The target is a bacterial protein, the cytotoxic translational repressor of a toxin-antitoxin stability system.

Target sequence: MPAKVPPFKLQFETIFLESYSRLKPTEQKVIDKAVRRLTTNPRHPSLAIHKAKNAEGKYAEGGNDVFIAYASKSLRVTFEYGPKPGMIAFRNCGYHETCERKI

Starting nanobody, numbered sequentially along the chain: QVQLVESGGGLVQAGGSLRLSCAASGITLNHLFTAWYRQDPGKQRALVARIFWFGVSDYDDSVKGRFTISRDNAKNTVHLQMNSLKPEDTAVYYCNAFSHRNKQYYWGQGTQVTVSS

Predicted starting complex, target first:
């Protein structure tokens, strides 16, 4: 669970950037909005953040937990907290089937 | 061919200000994250400030409140406004951009900033 902190510093995995580049411009704007909200207010109700049950993250700082946020009904962002305090590492994005298959 | 060209460096007294500029050609900066890095002799380049394509910026803790990164999409430039400069800010400053379309980082040639006491 993120504490109240200053805006998070961000890190993006290569897979996130590749998935992002395959989205249509309108879908990219939806992802942009979700990323911006995550950076400043991860408790925003539209994100509906929940923990991925069968995924293990890279960073002990975030308890090795992987989280899923809603960007829209059909689009998701996956992330973990870390590698350092006050950071978010974005893992993947896209349609929920594809994003969850490669969480 | 993609080029990033830095300008605005120079010699300034402590407490002074400089504005660095990075002009891009062959690539549009508004679809990238762009950054300013610094390099001290014999060290790896270190992030100073970064602006993401969606408008969020982040900063190294040592420059927060003194430096501001901004992007001018019309001129395809990124700027670093450096206020309240300290001798410790002396370094070569580099503009950096990542293109997810080209899957490649681009670097400028660097501009020297020297802050005298």
């Amino acid at each position: 669970m993120p504490a109240k902190v200053p805006p998070f510093k961000l890190q993006f995995e290569t897979i996130f950037l590749e998935s992002y580049s395959r989205l249509k411009p309108t879908e990219q704007k939806v992802i942009d909005k979700a990323v911006r909200r995550l950076t400043t207010n991860p408790r925003h109700p539209s994100l509906a953040i929940h923990k991925a049950k069968n995924a293990e993250g890279k960073y002990a700082e975030g308890g090795n937990d992987v989280f899923i946020a809603y960007a829209s009904k059909s689009l998701r962002v996956t992330f973990e907290y870390g590698p350092k305090p006050g950071m978010i590492a974005f893992r993947n994005c896209g349609y929920h089937e594809t994003c969850e298959r490669k969480i | 061919q993609v080029q990033l060209v830095e300008s605005g460096g120079g010699l300034v007294q402590a407490g002074g200000s400089l504005r660095l500029s990075c002009a891009a050609s062959g690539i549009t900066l508004n679809h990238l994250f762009t950054a300013w890095y610094r390099q001290d002799p014999g060290k790896q380049r270190a992030l100073v400030a970064r602006i993401f394509w969606f408008g969020v910026s982040d900063y190294d803790d040592s420059v927060k409140g003194r430096f501001t990164i901004s992007r001018d999409n019309a001129k395809n430039t990124v700027h670093l406004q450096m206020n309240s400069l300290k001798p410790e800010d002396t370094a070569v400053y580099y503009c950096n951009a990542f293109s997810h379309r080209n899957k490649q980082y681009y670097w400028g040639q660097g501009t020297q900033v020297t802050v005298s006491s």

All structures and binding effects here are computed predictions, with no experimental measurement behind them.

In the mutant with Arg50 to Lys and Tyr59 to Phe, the predicted interaction is weaker than in the starting design. These CDR2 residues originally hydrogen-bond to a target strand, Arg50 to the Leu10 backbone and Tyr59 through its own backbone to Lys9. The mutant cannot be placed reliably, so the starting design stays.

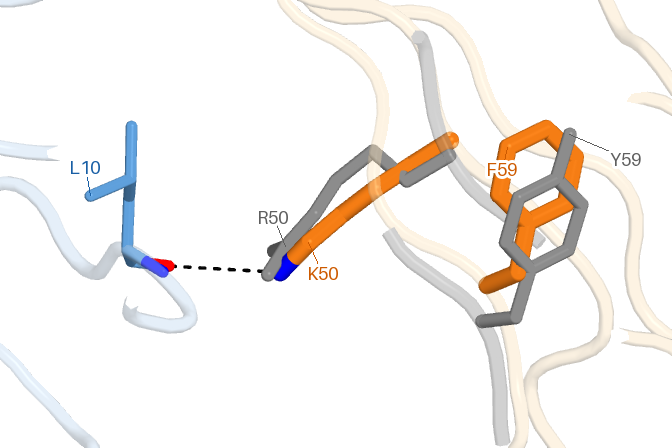
Arg50 to Lys and Tyr59 to Phe near target Leu10, with old side chains gray, new ones orange and target residues blue. Only one of the repeated predictions is pictured each time, with dashes for its possible hydrogen bonds; some don't hold up in repeat predictions, and the text doesn't count them.

Phe54 to Val in CDR2 and His100 to Ile in CDR3 make the nanobody bind better in the prediction. Val54 gives up the ring's contacts with target Leu10 and Phe12 but lies against helical Asp32, Val35 and Arg36. Position 100 trades target Ser21 for Leu17, a suitable partner for a hydrocarbon side chain. Binder Phe33 and Val56 gain nonpolar contacts, perhaps offsetting the loss of Arg50's hydrogen bond and framework Asp61's salt bridge to target Lys9. This becomes the best design so far.

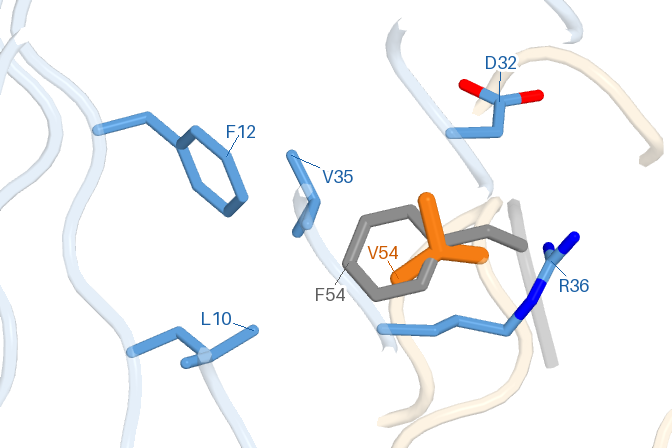
Phe54 to Val with target Leu10, Phe12, Asp32, Val35 and Arg36.

Introduced into this binder, Phe33 to Leu in CDR1 and Lys103 to Tyr in CDR3 are a predicted setback. Phe33 rests against target Phe12 and Leu17, whereas leucine makes no lasting contact. Tyr103 exchanges lysine's faint contact with target Glu18 for one with Thr14. Either substitution could be responsible.

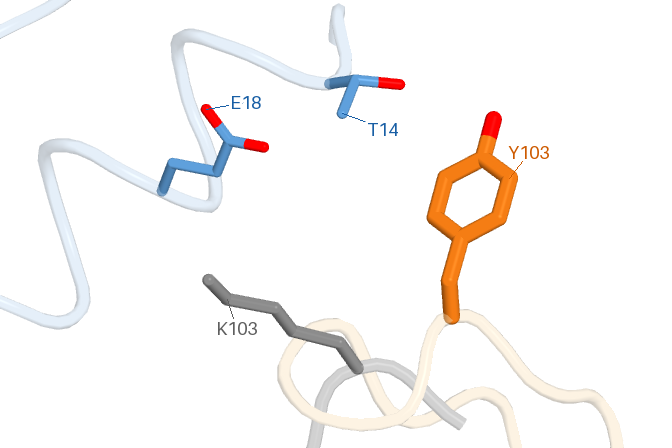
Lys103 to Tyr with target Thr14 and Glu18.

The computed effect of Arg50 to Phe with Tyr59 to Thr is strongly unfavorable. In the best design so far, these residues only graze target Leu10 and Lys9, respectively. Such light contacts do not explain why the mutant has no dependable placement.

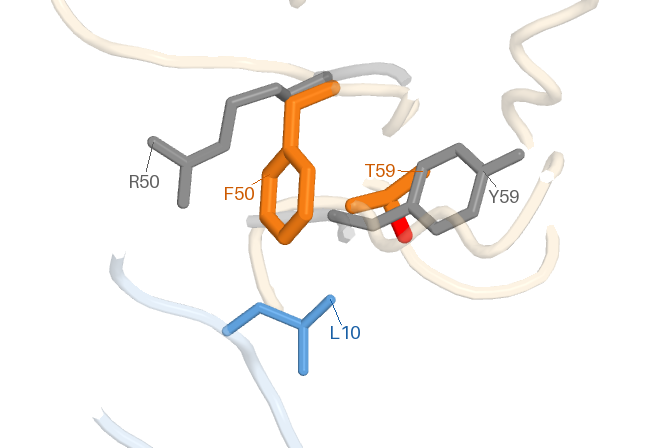
Arg50 to Phe and Tyr59 to Thr near target Leu10, overlaid on the earlier pose.

With Val56 to Ile and Asp58 to Phe, both in CDR2, the modelled interaction is greatly weakened. Val56 sits against target Leu10 and Thr39, and Asp58 against Lys9. The mutant's position is uncertain, but removing a negative charge beside that lysine may contribute.

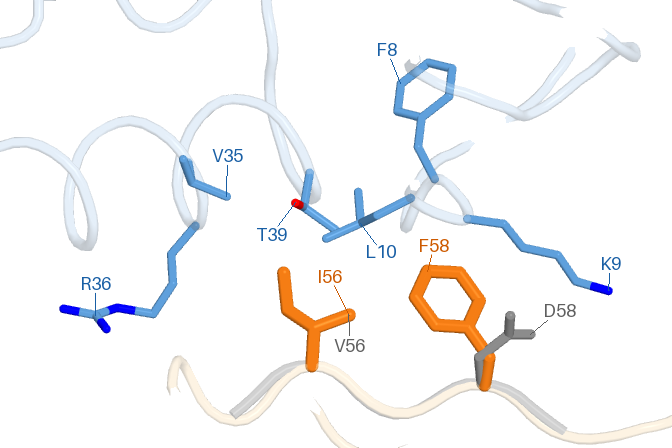
Val56 to Ile and Asp58 to Phe on the earlier pose, near target Lys9, Leu10 and Thr39.

Phe52 to Tyr in CDR2, together with Val56 to Ile, is expected to make the nanobody bind worse. Tyr52 keeps the ring's contacts with target Leu10 and Phe12 and adds a hydrogen bond to the Leu10 backbone. Ile56 adds target Arg36 to valine's partners. These gains do not account for the result, although burying a hydroxyl can cost more than its hydrogen bond repays.

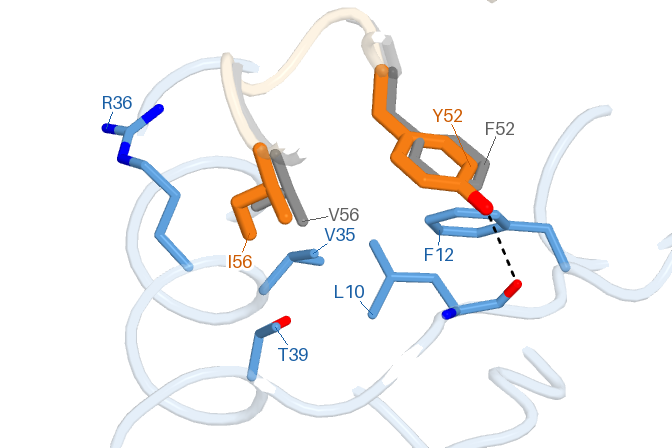
Val56 to Ile and Phe52 to Tyr with target Leu10, Phe12, Arg36 and Thr39.

Phe52 to Ile and Trp53 to Phe are a large setback for predicted binding, and no trustworthy pose emerges. In the best design so far, Phe52 covers target Leu10 and Phe12, while Trp53 nestles among Phe12, Phe16, Leu17 and Tyr20 and hydrogen-bonds to Tyr20 and Asp32. Both replacements are smaller and phenylalanine lacks the indole NH, so nonpolar and polar contacts may suffer together.

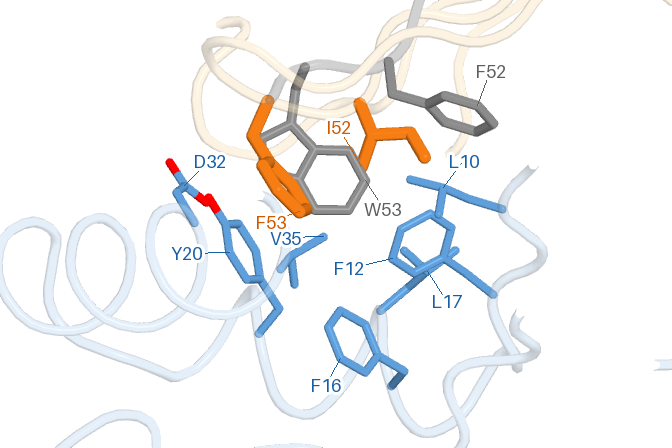
Trp53 to Phe and Phe52 to Ile with target Leu10, Phe12, Phe16, Leu17, Tyr20 and Asp32.

For Phe33 to Val with Asp58 to Gln, the predicted effect is unfavorable. Val33 loses the ring's contacts with target Phe12 and Leu17, and binder Trp53 loses target Phe16. Gln58 still lies against target Lys9 but has no charge to complement it. The separate costs cannot be assigned.

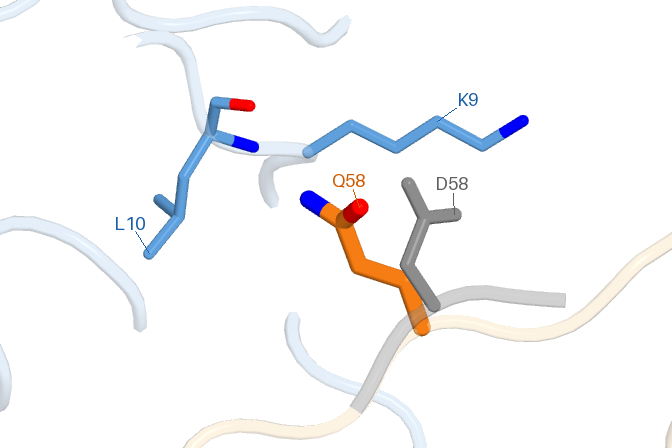
Asp58 to Gln with target Lys9 and Leu10.

In the mutant carrying Phe98 to Tyr and Lys103 to Ser, the computed interaction is much weaker. The original CDR3 residues only brush target Leu17 and Glu18, respectively. With no reliable pose for the mutant, the contacts offer little explanation.

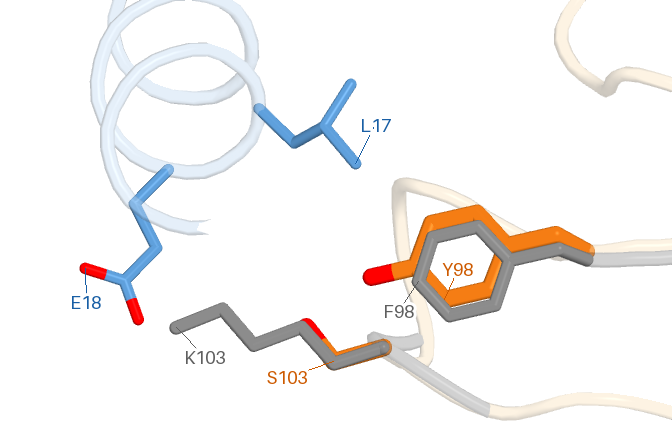
Phe98 to Tyr and Lys103 to Ser on the earlier pose, near target Leu17 and Glu18.

Asp58 to Trp and Phe98 to Met make predicted binding far worse and leave the placement uncertain. A bulky neutral ring replaces the carboxylate beside target Lys9, and a flexible chain replaces the ring near target Leu17. Lost charge pairing is again one possible cause.

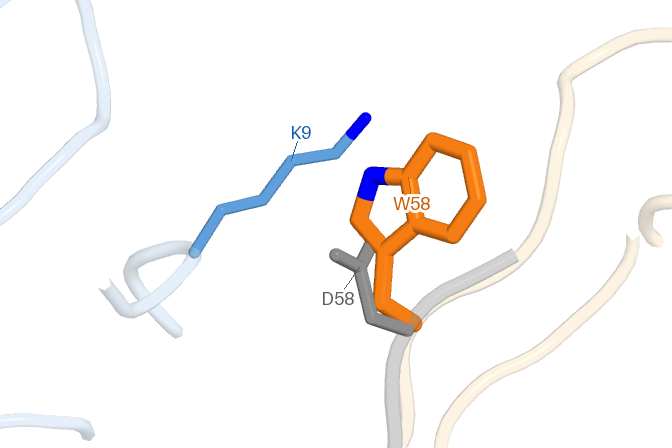
Asp58 to Trp beside target Lys9, overlaid on the earlier pose.

Val56 to Glu with Lys103 to Arg is a setback for modelled binding. Glu56 forms a salt bridge with target Arg36, while Arg103 forms one with target Glu18 and touches Leu17. However, the pose changes and valine's contacts with target Leu10 and Thr39 disappear. New charge pairs apparently do not make up for the earlier fit.

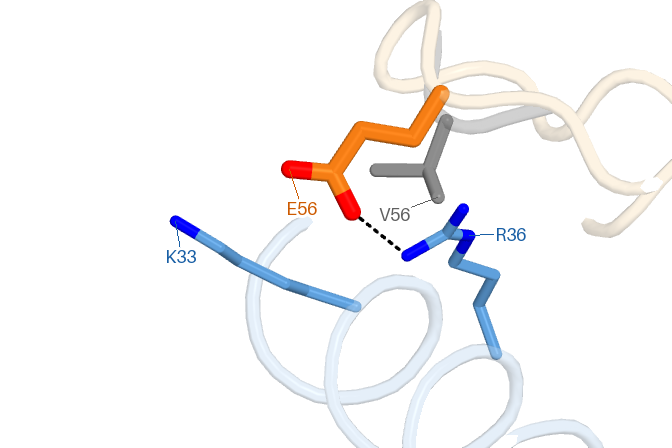
Val56 to Glu with target Lys33 and Arg36, the old binder overlaid on the new pose.

The predicted effect of Arg50 to Thr with Lys103 to Asn is strongly unfavorable. Short neutral side chains replace long positive ones that make only glancing contact with target Leu10 and Glu18, respectively. As in the earlier Arg50 mutants, no dependable pose results, suggesting a role for arginine that its contacts do not reveal.

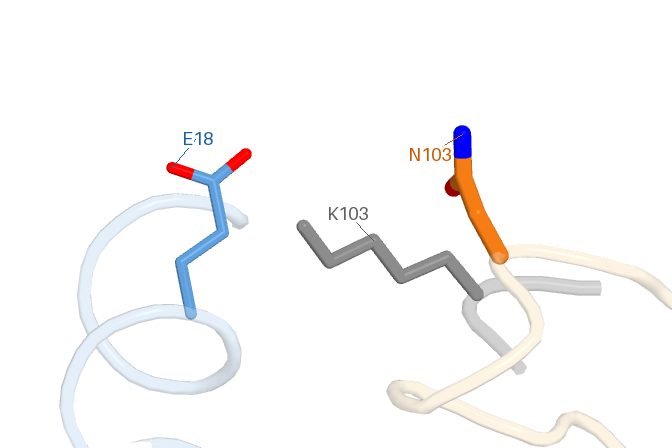
Lys103 to Asn near target Glu18, overlaid on the earlier pose.

With Val56 to Ile and Lys103 to Met, the predicted interaction is strengthened. Ile56 keeps valine's contacts with target Leu10 and Thr39. Met103 reaches target Leu17, where lysine only skimmed Glu18, and binder Ile100 gains target Ser21. Better nonpolar coverage of this helix is a plausible reason, though neither substitution is tested alone. Both enter the best design so far.

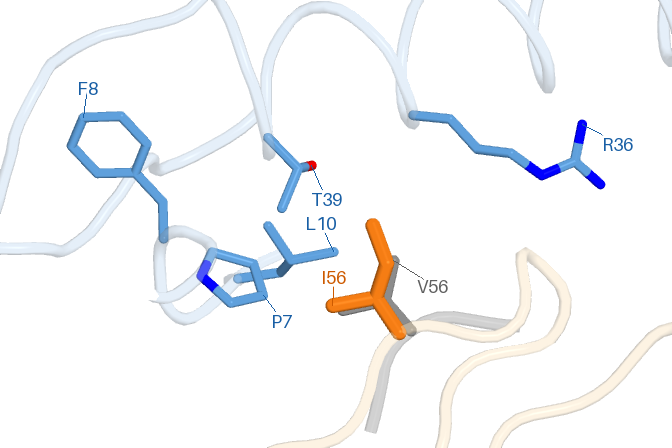
Val56 to Ile with target Leu10, Arg36 and Thr39.

Val54 to Ile and Asp58 to Val are expected to make the nanobody bind far worse. Val54 fits against target Asp32, Val35 and Arg36, with a backbone hydrogen bond to Arg36, and Asp58 adjoins target Lys9. The mutant cannot be positioned reliably. Since position 54 once held phenylalanine, size alone is a doubtful explanation, and the lost aspartate may matter.

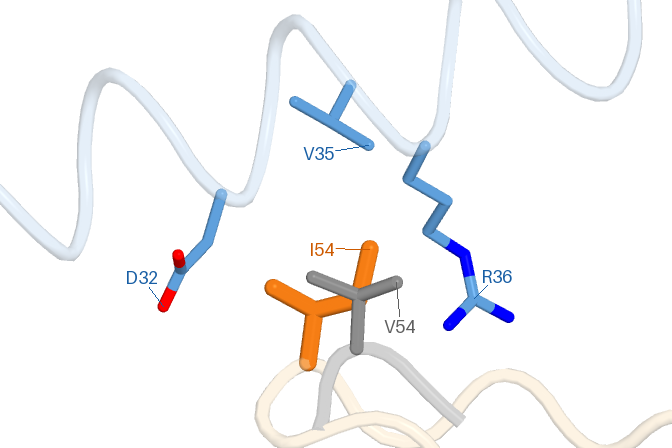
Val54 to Ile with target Asp32, Val35 and Arg36.

His31 to Tyr in CDR1, with Asp58 to Tyr, is a large predicted setback. His31 makes only marginal contact with target Tyr20 and Gln28, and the mutant's contacts are uncertain. The result fits the idea that target Lys9 prefers an acidic neighbor, though Tyr31 could also contribute.

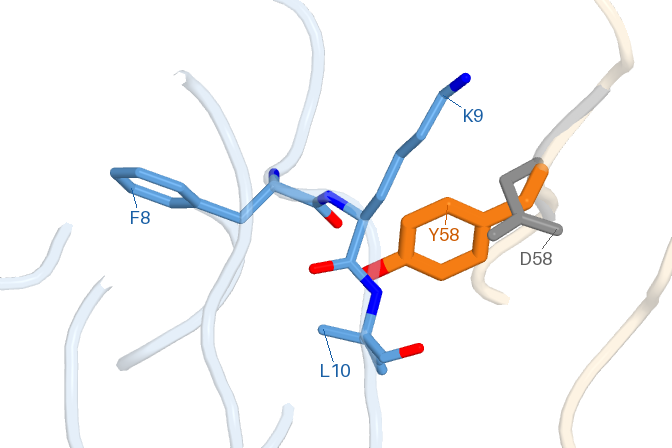
Asp58 to Tyr on the earlier pose, near target Phe8, Lys9 and Leu10.

The computed effect of Phe98 to Tyr with Ile100 to Leu is unfavorable. Tyr98 retains the contact with target Leu17. Leu100 keeps isoleucine's contacts with target Leu17 and Tyr20 but loses Ser21. Altered branching or the added hydroxyl may fit this helix less well.

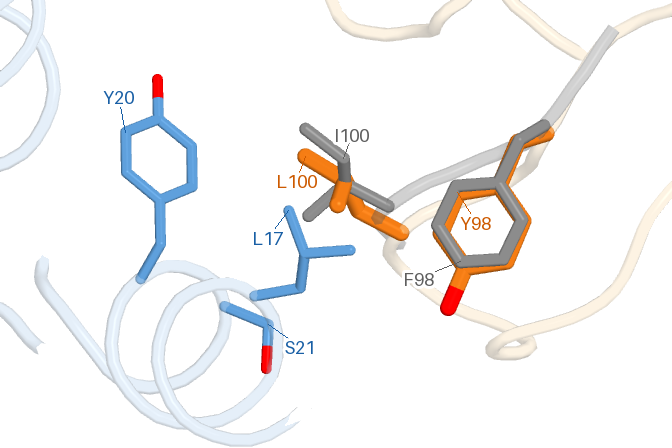
Ile100 to Leu and Phe98 to Tyr with target Leu17, Tyr20 and Ser21.

In the mutant with Leu32 to Asn and Phe33 to Ile, both in CDR1, the modelled interaction is greatly strengthened, giving a new best design so far. Position 32 has no lasting target contact before or after. Ile33 gives up target Phe12 and Leu17, and binder Ile100 loses target Tyr20. The contacts do not explain the gain, especially as leucine and valine at 33 shed the same partners in poorer mutants. An effect on loop shape is possible.

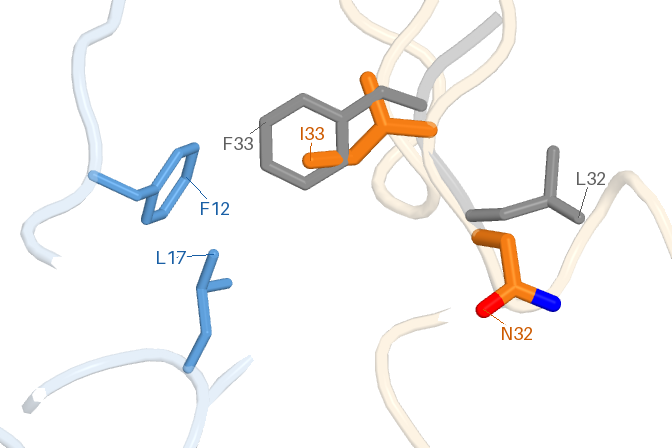
Phe33 to Ile and Leu32 to Asn near target Phe12 and Leu17.

Phe52 to Tyr and Phe98 to Ile make the nanobody bind far worse in the prediction. Tyr52 again keeps target Leu10 and Phe12 and hydrogen-bonds to the Leu10 backbone. Ile98 loses the ring's contact with target Leu17, and binder Met103 loses Glu18. Reduced coverage of the helix may contribute, as may the hydroxyl at 52.

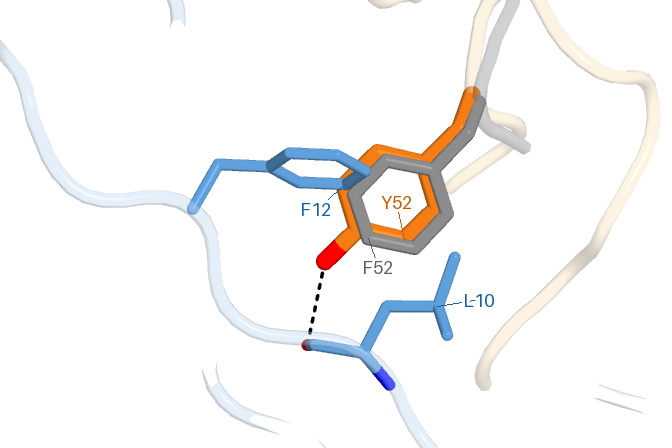
Phe52 to Tyr with target Leu10 and Phe12.

The best design overall carries Leu32 to Asn, Phe33 to Ile, Phe54 to Val, Val56 to Ile, His100 to Ile and Lys103 to Met. Its interface is modelled with confidence, and its predicted binding is far better than at the start.

Final sequence: QVQLVESGGGLVQAGGSLRLSCAASGITLNHNITAWYRQDPGKQRALVARIFWVGISDYDDSVKGRFTISRDNAKNTVHLQMNSLKPEDTAVYYCNAFSIRNMQYYWGQGTQVTVSS

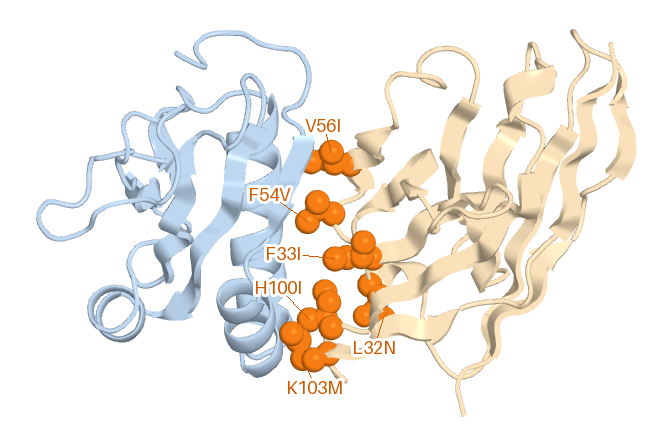
The final complex, with the target pale blue, the binder pale orange and side chains that differ from the start as orange spheres.

Against this target, the predictions favor a largely nonpolar interface led by CDR2. Binder Phe52 covers target Leu10 and Phe12, while Trp53 combines a broad ring with hydrogen bonds to target Tyr20 and Asp32. Branched aliphatic residues, Val54 and Ile56, suit the helix around target Arg36. In CDR3, Phe98, Ile100 and Met103 gather around target Leu17. At the edge, target Lys9 pairs with the binder's acidic Asp58 and Asp61 and with the Tyr59 backbone. Asn32 and Ile33 are favored together despite making no lasting target contact.

The predictions disfavor mutants that replace Arg50 or Asp58, shrink the aromatic pair at 52 and 53, add a hydroxyl at 52 or 98, or trade nonpolar contact at 56 for a salt bridge. Because the substitutions come in pairs, these preferences for individual positions remain inferences.